# A nanobody against a Bacteroidota SRPBCC domain-containing protein

The nanobody covers a long helix and the neighboring strand of its target, an SRPBCC domain-containing protein from Bacteroidota. Its CDR3 runs along the strand, while CDR1, CDR2 and framework residues lie against the helix. The structures and binding effects described here may be plausible, but all are computed and none is measured.

Target sequence, possibly one domain of the protein: MLFEFLSTPSGLSEWFCDDVNIRNGIYTFIWDGQLQQARLLKTIDDHLVRFQWVDKTDGSYFEFRIQRDDLTNDISLIVTDFADTASERESSKLLWQSQVEKLMHIIGSIF

Starting nanobody: QVQLQESGGGLVQPGGSLRLSCAASGSGVRINAAGWYRQDPGKGRELVALITSGGSTEYAGSVKGRFTISRDNAKNTVYLEMSSLKPEDTAVYYCNALVSSPSFPLLLFWGQGTQVTVSS

Predicted structure:
Amino acid sequence: MLFEFLSTPSGLSEWFCDDVNIRNGIYTFIWDGQLQQARLLKTIDDHLVRFQWVDKTDGSYFEFRIQRDDLTNDISLIVTDFADTASERESSKLLWQSQVEKLMHIIGSIF
Amino acid sequence: QVQLQESGGGLVQPGGSLRLSCAASGSGVRINAAGWYRQDPGKGRELVALITSGGSTEYAGSVKGRFTISRDNAKNTVYLEMSSLKPEDTAVYYCNALVSSPSFPLLLFWGQGTQVTVSS
Repeated sequence: MLFEFLSTPSGLSEWFCDDVNIRNGIYTFIWDGQLQQARLLKTIDDHLVRFQWVDKTDGSYFEFRIQRDDLTNDISLIVTDFADTASERESSKLLWQSQVEKLMHIIGSIF
Repeated sequence: QVQLQESGGGLVQPGGSLRLSCAASGSGVRINAAGWYRQDPGKGRELVALITSGGSTEYAGSVKGRFTISRDNAKNTVYLEMSSLKPEDTAVYYCNALVSSPSFPLLLFWGQGTQVTVSS
């Protein structure tokens, strides 16, 4: 299931991060031994998961959304990250592109 | 609104060639990365070829040397050029594309699939 790859430690560690642990609603992501923590803001099974980096206090968040076309049954993944400035948004986008490209290697077997 | 349009499938003899196309449409969007996947009945979709945002390409071992993935940024289109086709290449081929406008969101879309049949 695509949703498990967006929401669970085992799924997220296949593409998004090197490792991740969940404790008390906090996801601790690990990249190259560096930790970054996010709180889970919202989840809708098979549809949406939304996170906020714990070091952000400005209401920013990032989100994975699965959209299904009712007529064709086509599936899309929508990745959104809100950053403070246009420069930060561009830098964040490049990092997200790299991560989603890792997902593309495994996404065929998920369907 | 973003859409992917796949084309180029069909029936071809062994040893023949086809070119599959996957075009993204929508105001201000572009294909950042894309892959072609194929599906045998009763199995998951196999990655056939991938082109990254940086232009690097990668291929399944079974098609290396026979298939070429490419991207035309002016036409916002990804191609899979298939040559020396074999009966075992018969499958439904799906385009998967990572697209975006200048910023967010990033959208990862599957196409509808196009049938390739290699038979005498």

Residues are numbered sequentially along each chain, not by an antibody scheme. Every change is made in the nanobody, and each trial is compared with the template, the best design up to that point.

## Trial 1: A34I + F104Y + L108W

A34 in CDR1 grazes target M104. In CDR3, F104 rests against target T80, D81, S92, K93 and W96, while L108 pairs its backbone with target L77 and contacts M104 and I107. The combination is predicted to destabilize the complex severely. No reliable binding mode emerges. All three side chains grow, so crowding is plausible, but no single change can be blamed.

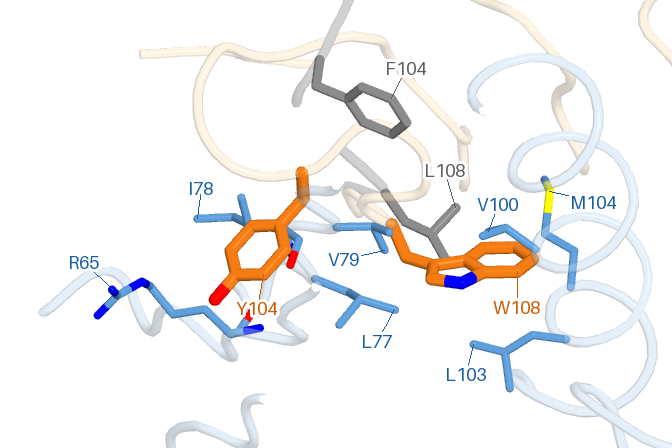
F104Y + L108W, laid onto the template's pose near target L77, V79 and M104, with old side chains gray, new ones orange and target residues blue. Each close-up shows one of several predicted models, with close polar atoms joined by dashes; a bond that most other predictions lack is treated as absent in the text.

## Trial 2: L108F

Nanobody L108 sits between L77 on the target's strand and M104 and I107 on its helix. Phenylalanine here ranks far lower, and the variant cannot be placed with confidence. A rigid ring probably suits this space less well than branched leucine.

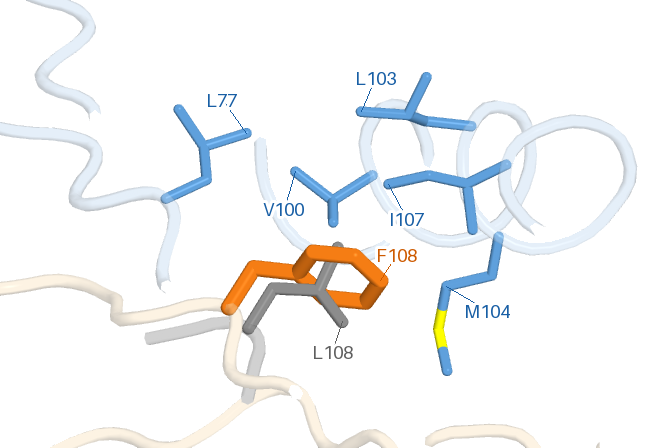
L108F among target L77, V100, L103, M104 and I107.

## Trial 3: L106F

L106 in CDR3 bonds backbone to backbone with target V79 and leans on K93, W96 and Q97. The variant is a poorer predicted binder. Phenylalanine keeps those contacts, but nanobody S100, S101 and P102 lose their hydrogen bonds to target K93. The ring may be accommodated at the expense of the adjoining loop.

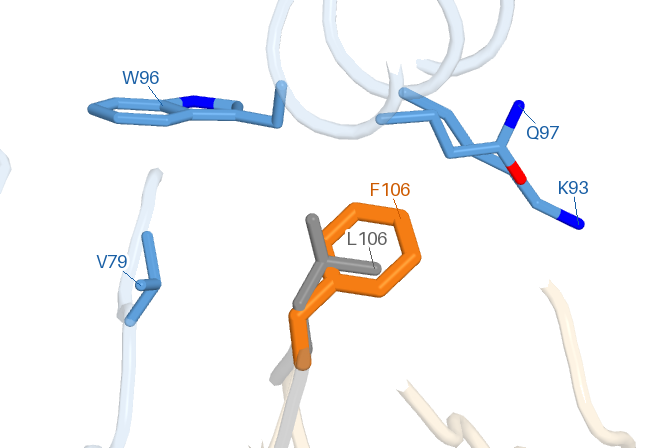
L106F beside target V79, K93, W96 and Q97.

## Trial 4: L50G + L98M + S100P

L50 in CDR2 covers target M104 and H105. In CDR3, L98 meets target Q97 and V100, and S100 hydrogen-bonds to K93. Together the changes are predicted to be highly damaging, leaving no dependable model of the complex. Glycine removes a hydrophobic side chain, and proline removes a hydroxyl and constrains the backbone; either could contribute, as could methionine.

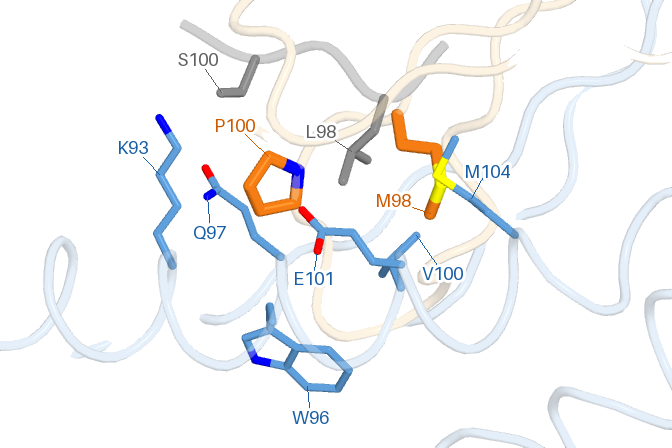
L98M + S100P, laid onto the template's pose near target K93, Q97 and V100.

## Trial 5: T52G + F104K + P105T

T52 in CDR2 only brushes target E101. Nanobody F104 lies against the target patch around K93 and W96, and P105 touches target I78. This variant ranks much lower. Lysine leaves that patch for target I78 and comes near the positive R65, while threonine contacts T80 and bonds to the backbone of D81. Lost packing and charge repulsion are likely costs, though neither is isolated.

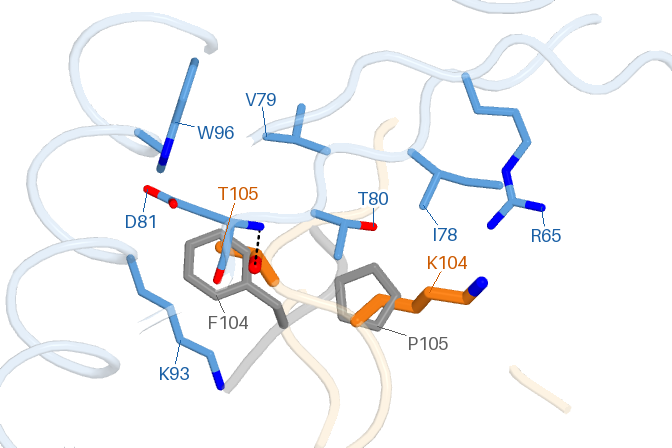
F104K + P105T near target R65, I78, T80 and D81.

## Trial 6: E58M + L106Y + L107E

E58 in CDR2 hydrogen-bonds to target H105. In CDR3, L106 pairs with target V79 and L107 rests on I78. The set is predicted to destabilize the complex greatly, and its binding geometry is uncertain. Possible causes include the lost hydrogen-bonding group, a ring at 106 again, and a charge beside a hydrophobic target residue.

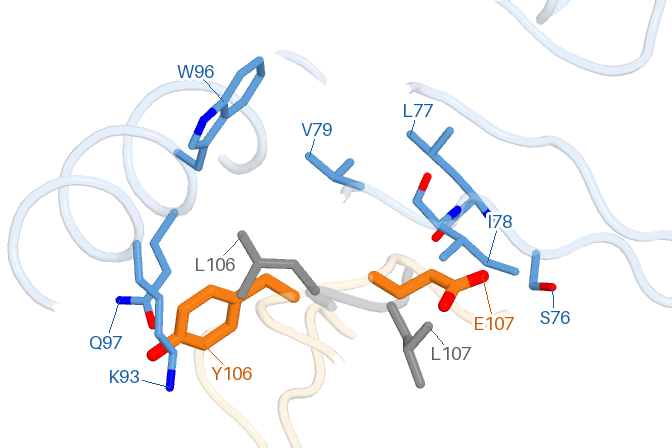
L106Y + L107E, laid onto the template's pose near target I78, V79 and W96.

## Trial 7: N32D + E58D + F104L

N32 in CDR1 touches target Q97, nanobody E58 bonds to target H105, and nanobody F104 spans the patch from target T80 to W96. The result is a better predicted binder and becomes the template. D32 adds a salt bridge to target K93, the shorter D58 still bonds to H105, and leucine keeps contact with D81, K93 and W96. The new charge pair may help, although nanobody R30 also comes near K93 and the changes share the credit.

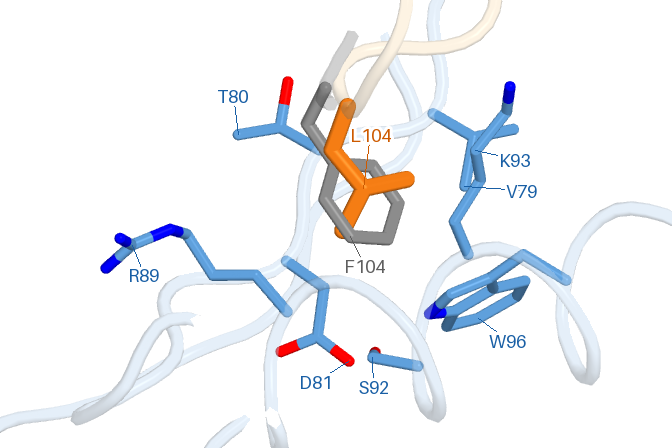
F104L beside target D81, K93 and W96.

## Trial 8: G54S

G54 in CDR2 makes no lasting contact with the target. Serine is predicted to be tolerated, ranking about level, and the template stays. It finds no partner either, which probably explains the lack of effect.

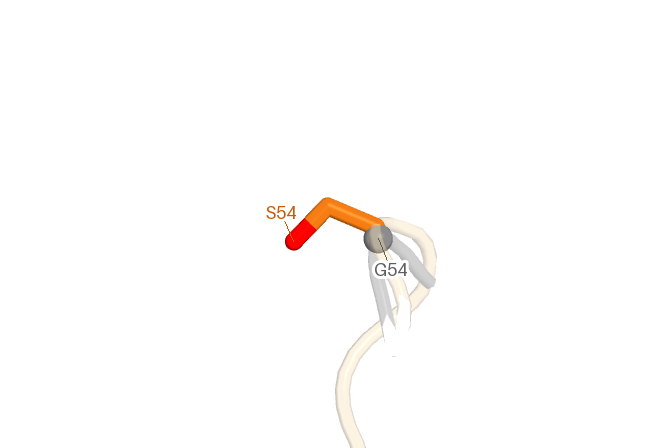
G54S, with no target residue near enough to be drawn.

## Trial 9: L98M

L98 in CDR3 lies against Q97 and V100 on the target helix. With methionine, the design ranks lower. The longer chain also reaches target E101 and M104, while nanobody L106 loses contact with target K93. The wider reach does not pay, perhaps because flexible methionine is more costly to hold in place than leucine.

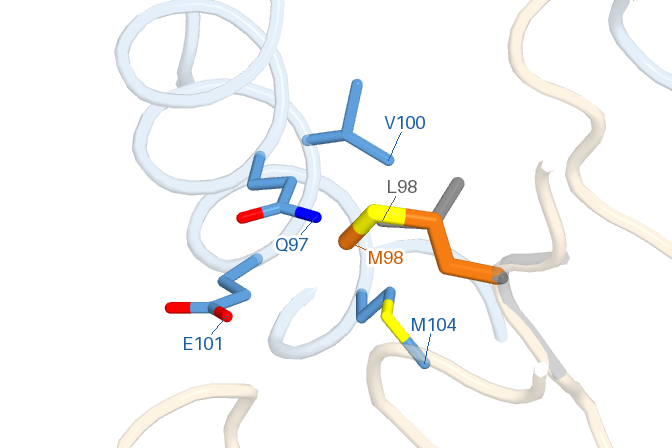
L98M against target Q97, V100, E101 and M104.

## Trial 10: A33L + S101G + F109I

A33 in CDR1 contacts target E101 and M104. In CDR3, S101 now has no stable partner, and F109 rests on target S76. These changes are predicted to be advantageous, and all three enter the template. L33 extends along the target helix to Q97 and V100, G101 stays clear of the target, and I109 only skims S76. Fuller coverage of the helix is a plausible reason, but A33L is not tested alone.

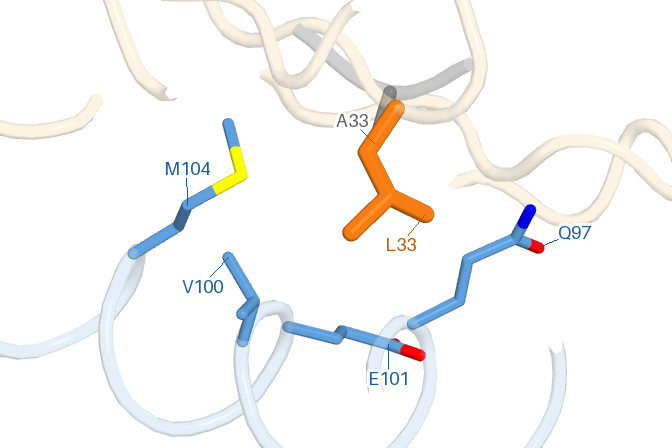
A33L against target Q97, V100, E101 and M104.

## Trial 11: L107I

L107 in CDR3 sits on target I78. Isoleucine is predicted to be neutral, so the template keeps leucine. The same contact forms, suggesting that either branched hydrophobic side chain serves here.

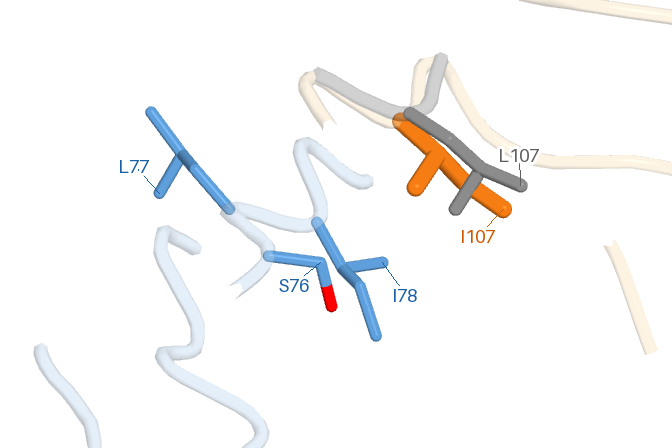
L107I beside target S76, L77 and I78.

## Trial 12: L50N + L98M + L107F

Nanobody L50 now contacts target E101 and M104, L98 meets target Q97 and V100, and L107 lies on target I78. This is a much poorer predicted binder, with no convincing placement on the target. L98M is already unfavorable alone; a polar amide beside target M104 and a ring beside I78 may add to the cost.

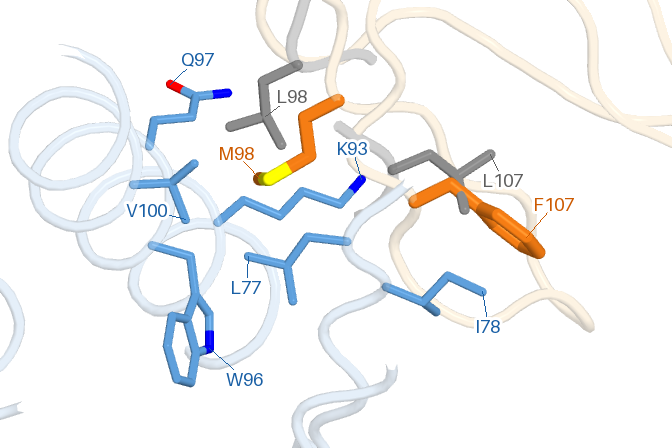
L98M + L107F, laid onto the template's pose near target I78, Q97 and V100.

## Trial 13: L108Y

In this template, nanobody L108 pairs with target L77 and contacts V100 and M104. Tyrosine is predicted to destabilize the complex. It keeps the backbone bond and also reaches target L103 and I107, but framework Y37 loses contact with target G108. The ring can enter the site, yet it may disturb how the nanobody seats on the helix.

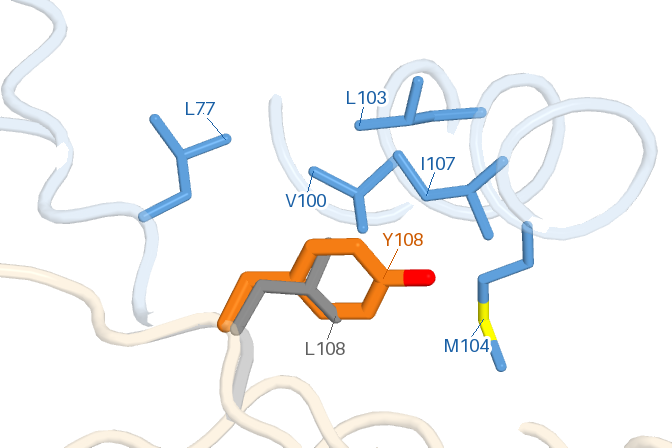
L108Y among target L77, V100, L103, M104 and I107.

## Trial 14: R30K + A34Y + P102N

In CDR1, R30 lies near the like-charged target K93 and A34 grazes target M104; P102 in CDR3 has no persistent contact. The variant ranks far below the template. K30 retains the charge clash, Y34 gains no real contact, and N102 merely brushes target E90 and K93. Nanobody L33 loses target Q97 and V100, and S53 loses its bond to Q97. The bulky tyrosine may displace its neighbors, though that remains a guess.

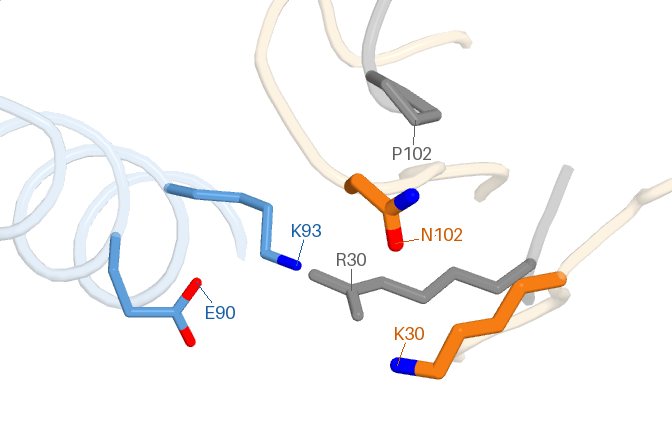
R30K + P102N near target E90 and K93.

## Trial 15: S53L + L106F + L108F

S53 in CDR2 hydrogen-bonds to target Q97, while nanobody L106 and L108 pair with target V79 and L77. The combination is predicted to be strongly damaging. Both rings keep the backbone pairing and widen their contacts, but L53 cannot replace the serine's bond, and nanobody D58 loses its bond to target H105. Each phenylalanine is unfavorable alone in the starting design, so both probably contribute.

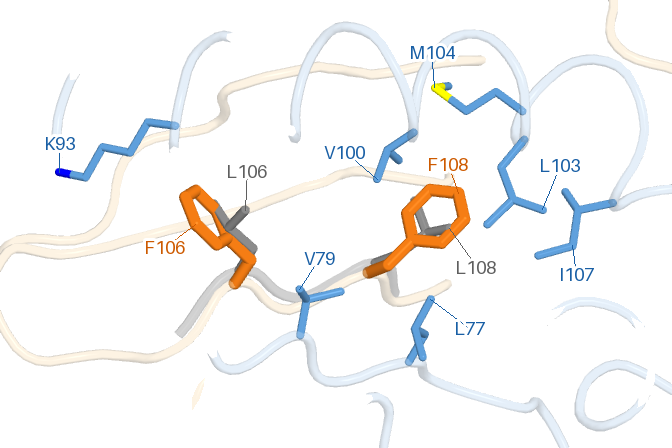
L106F + L108F near target L77, V79, K93 and M104.

## Trial 16: L33F + G35M + S100G

Nanobody L33 covers target Q97, V100, E101 and M104, while G35 lightly touches target M104 and S100 skims target K93. The design ranks far lower, and no trustworthy complex is obtained. Two larger CDR1 side chains may crowd the target helix, and glycine may loosen CDR3.

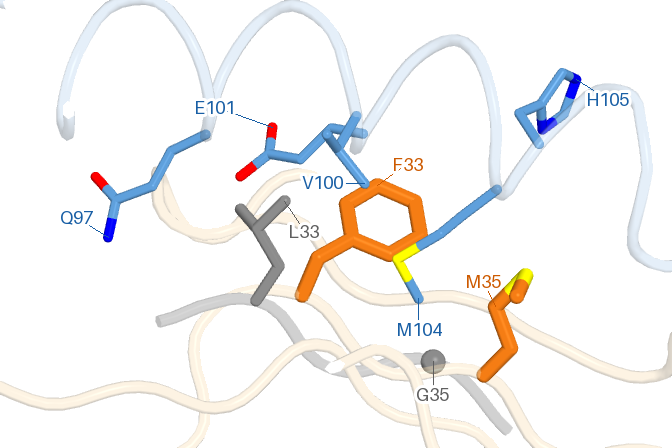
L33F + G35M, laid onto the template's pose near target Q97, V100 and M104.

## Trial 17: L33W + L107F + L108M

Nanobody L33 lies along the target helix, L107 rests on target I78, and L108 pairs with target L77. The changes are predicted to destabilize the complex sharply, and the nanobody shifts. M108 now pairs with target V79, F107 extends to T80, and W33 contacts W96 and Q97. Framework Y37 loses its bond to the backbone of target M104. The added bulk seems incompatible with the original strand register.

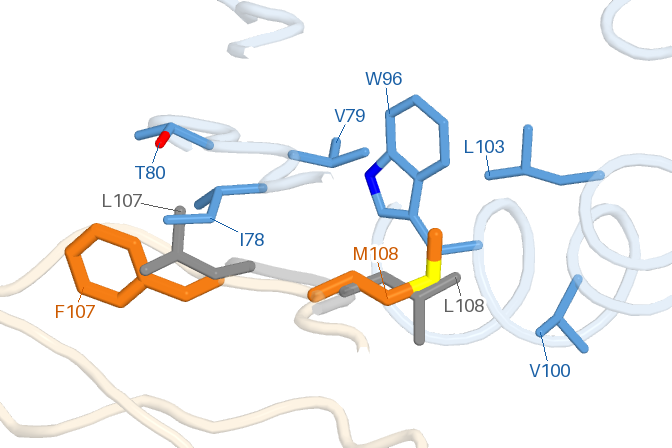
L107F + L108M near target I78, V79, T80 and W96, with the old binder laid onto the new pose.

## Trial 18: P105L

P105 in CDR3 touches target I78. Leucine is predicted to stabilize the complex and is carried into the template. It lies against target T80, and neighboring L104 gains a backbone bond with target D81. Nanobody G101 and D32 also gain hydrogen bonds, to target K93 and Q97 respectively. Removing proline's constraint probably lets CDR3 follow the strand further.

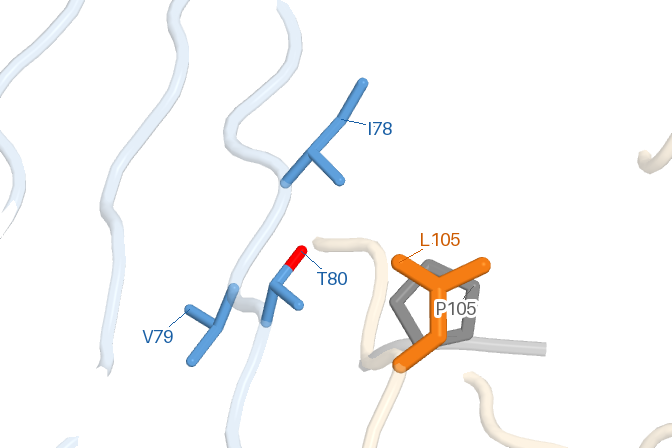
P105L beside target I78, V79 and T80.

## Trial 19: D32L + P102R + L108G

Nanobody D32 bonds to target Q97, and the backbone of P102 bonds to target R89. Nanobody L108 pairs with target L77 and contacts V100, M104 and I107. The variant is a far poorer predicted binder with no well-defined placement, so the template stands. Likely costs are the lost polar bond, a positive charge near target R89, and an emptied hydrophobic site.

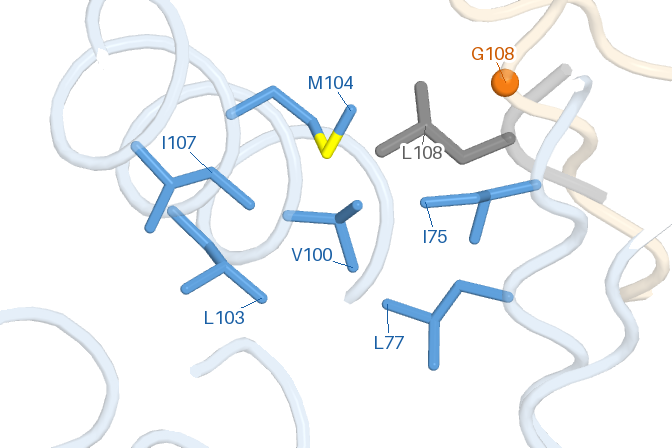
L108G among target L77, V100, M104 and I107.

## The final design

The best design is that of trial 18, carrying N32D + A33L + E58D + S101G + F104L + P105L + F109I. It ranks far higher than the start, and its interface is predicted with confidence.

Final nanobody: QVQLQESGGGLVQPGGSLRLSCAASGSGVRIDLAGWYRQDPGKGRELVALITSGGSTDYAGSVKGRFTISRDNAKNTVYLEMSSLKPEDTAVYYCNALVSGPSLLLLLIWGQGTQVTVSS

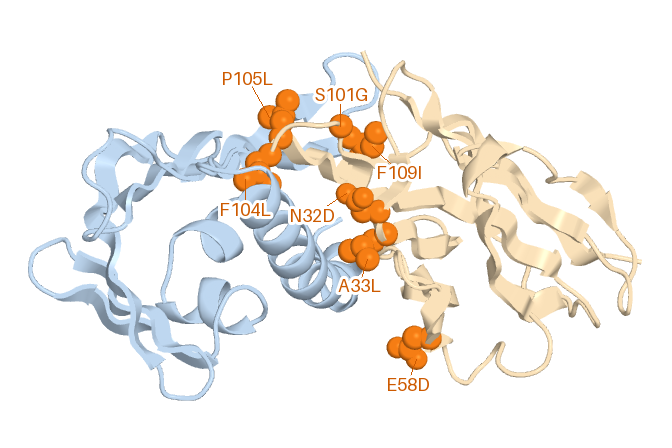
The final complex, with the target pale blue, the nanobody pale orange and side chains that differ from the start as orange spheres.

## What this target wants

The predictions favor a CDR3 that pairs with the target strand, joining the backbones of nanobody L104, L106 and L108 to target D81, V79 and L77. Leucine suits these positions and is preferred to proline at nanobody 105. Position 107 accepts leucine or isoleucine.

On the helix, the favored designs cover target V100 and M104 with medium-sized aliphatic side chains, supplied by nanobody L33, L50, L98 and L108. Framework Y37, R45, L47 and W110 hold the helix end and the residues just beyond, with R45 also forming a salt bridge to target D74. Small polar side chains line the rim: nanobody D32 and S53 bond to target Q97, and D58 to H105. Evidence for CDR1, CDR2 and position 104 comes mostly from combined changes and is less certain, and the framework contacts are untested.

The predictions disfavor aromatic rings at nanobody 106 and 108 and methionine at 98, even where they touch more of the target. More tentatively, they argue against bulky residues at 33 to 35, stripping the hydrophobic side chains at 50 or 108, and adding positive charge near target R65 or R89.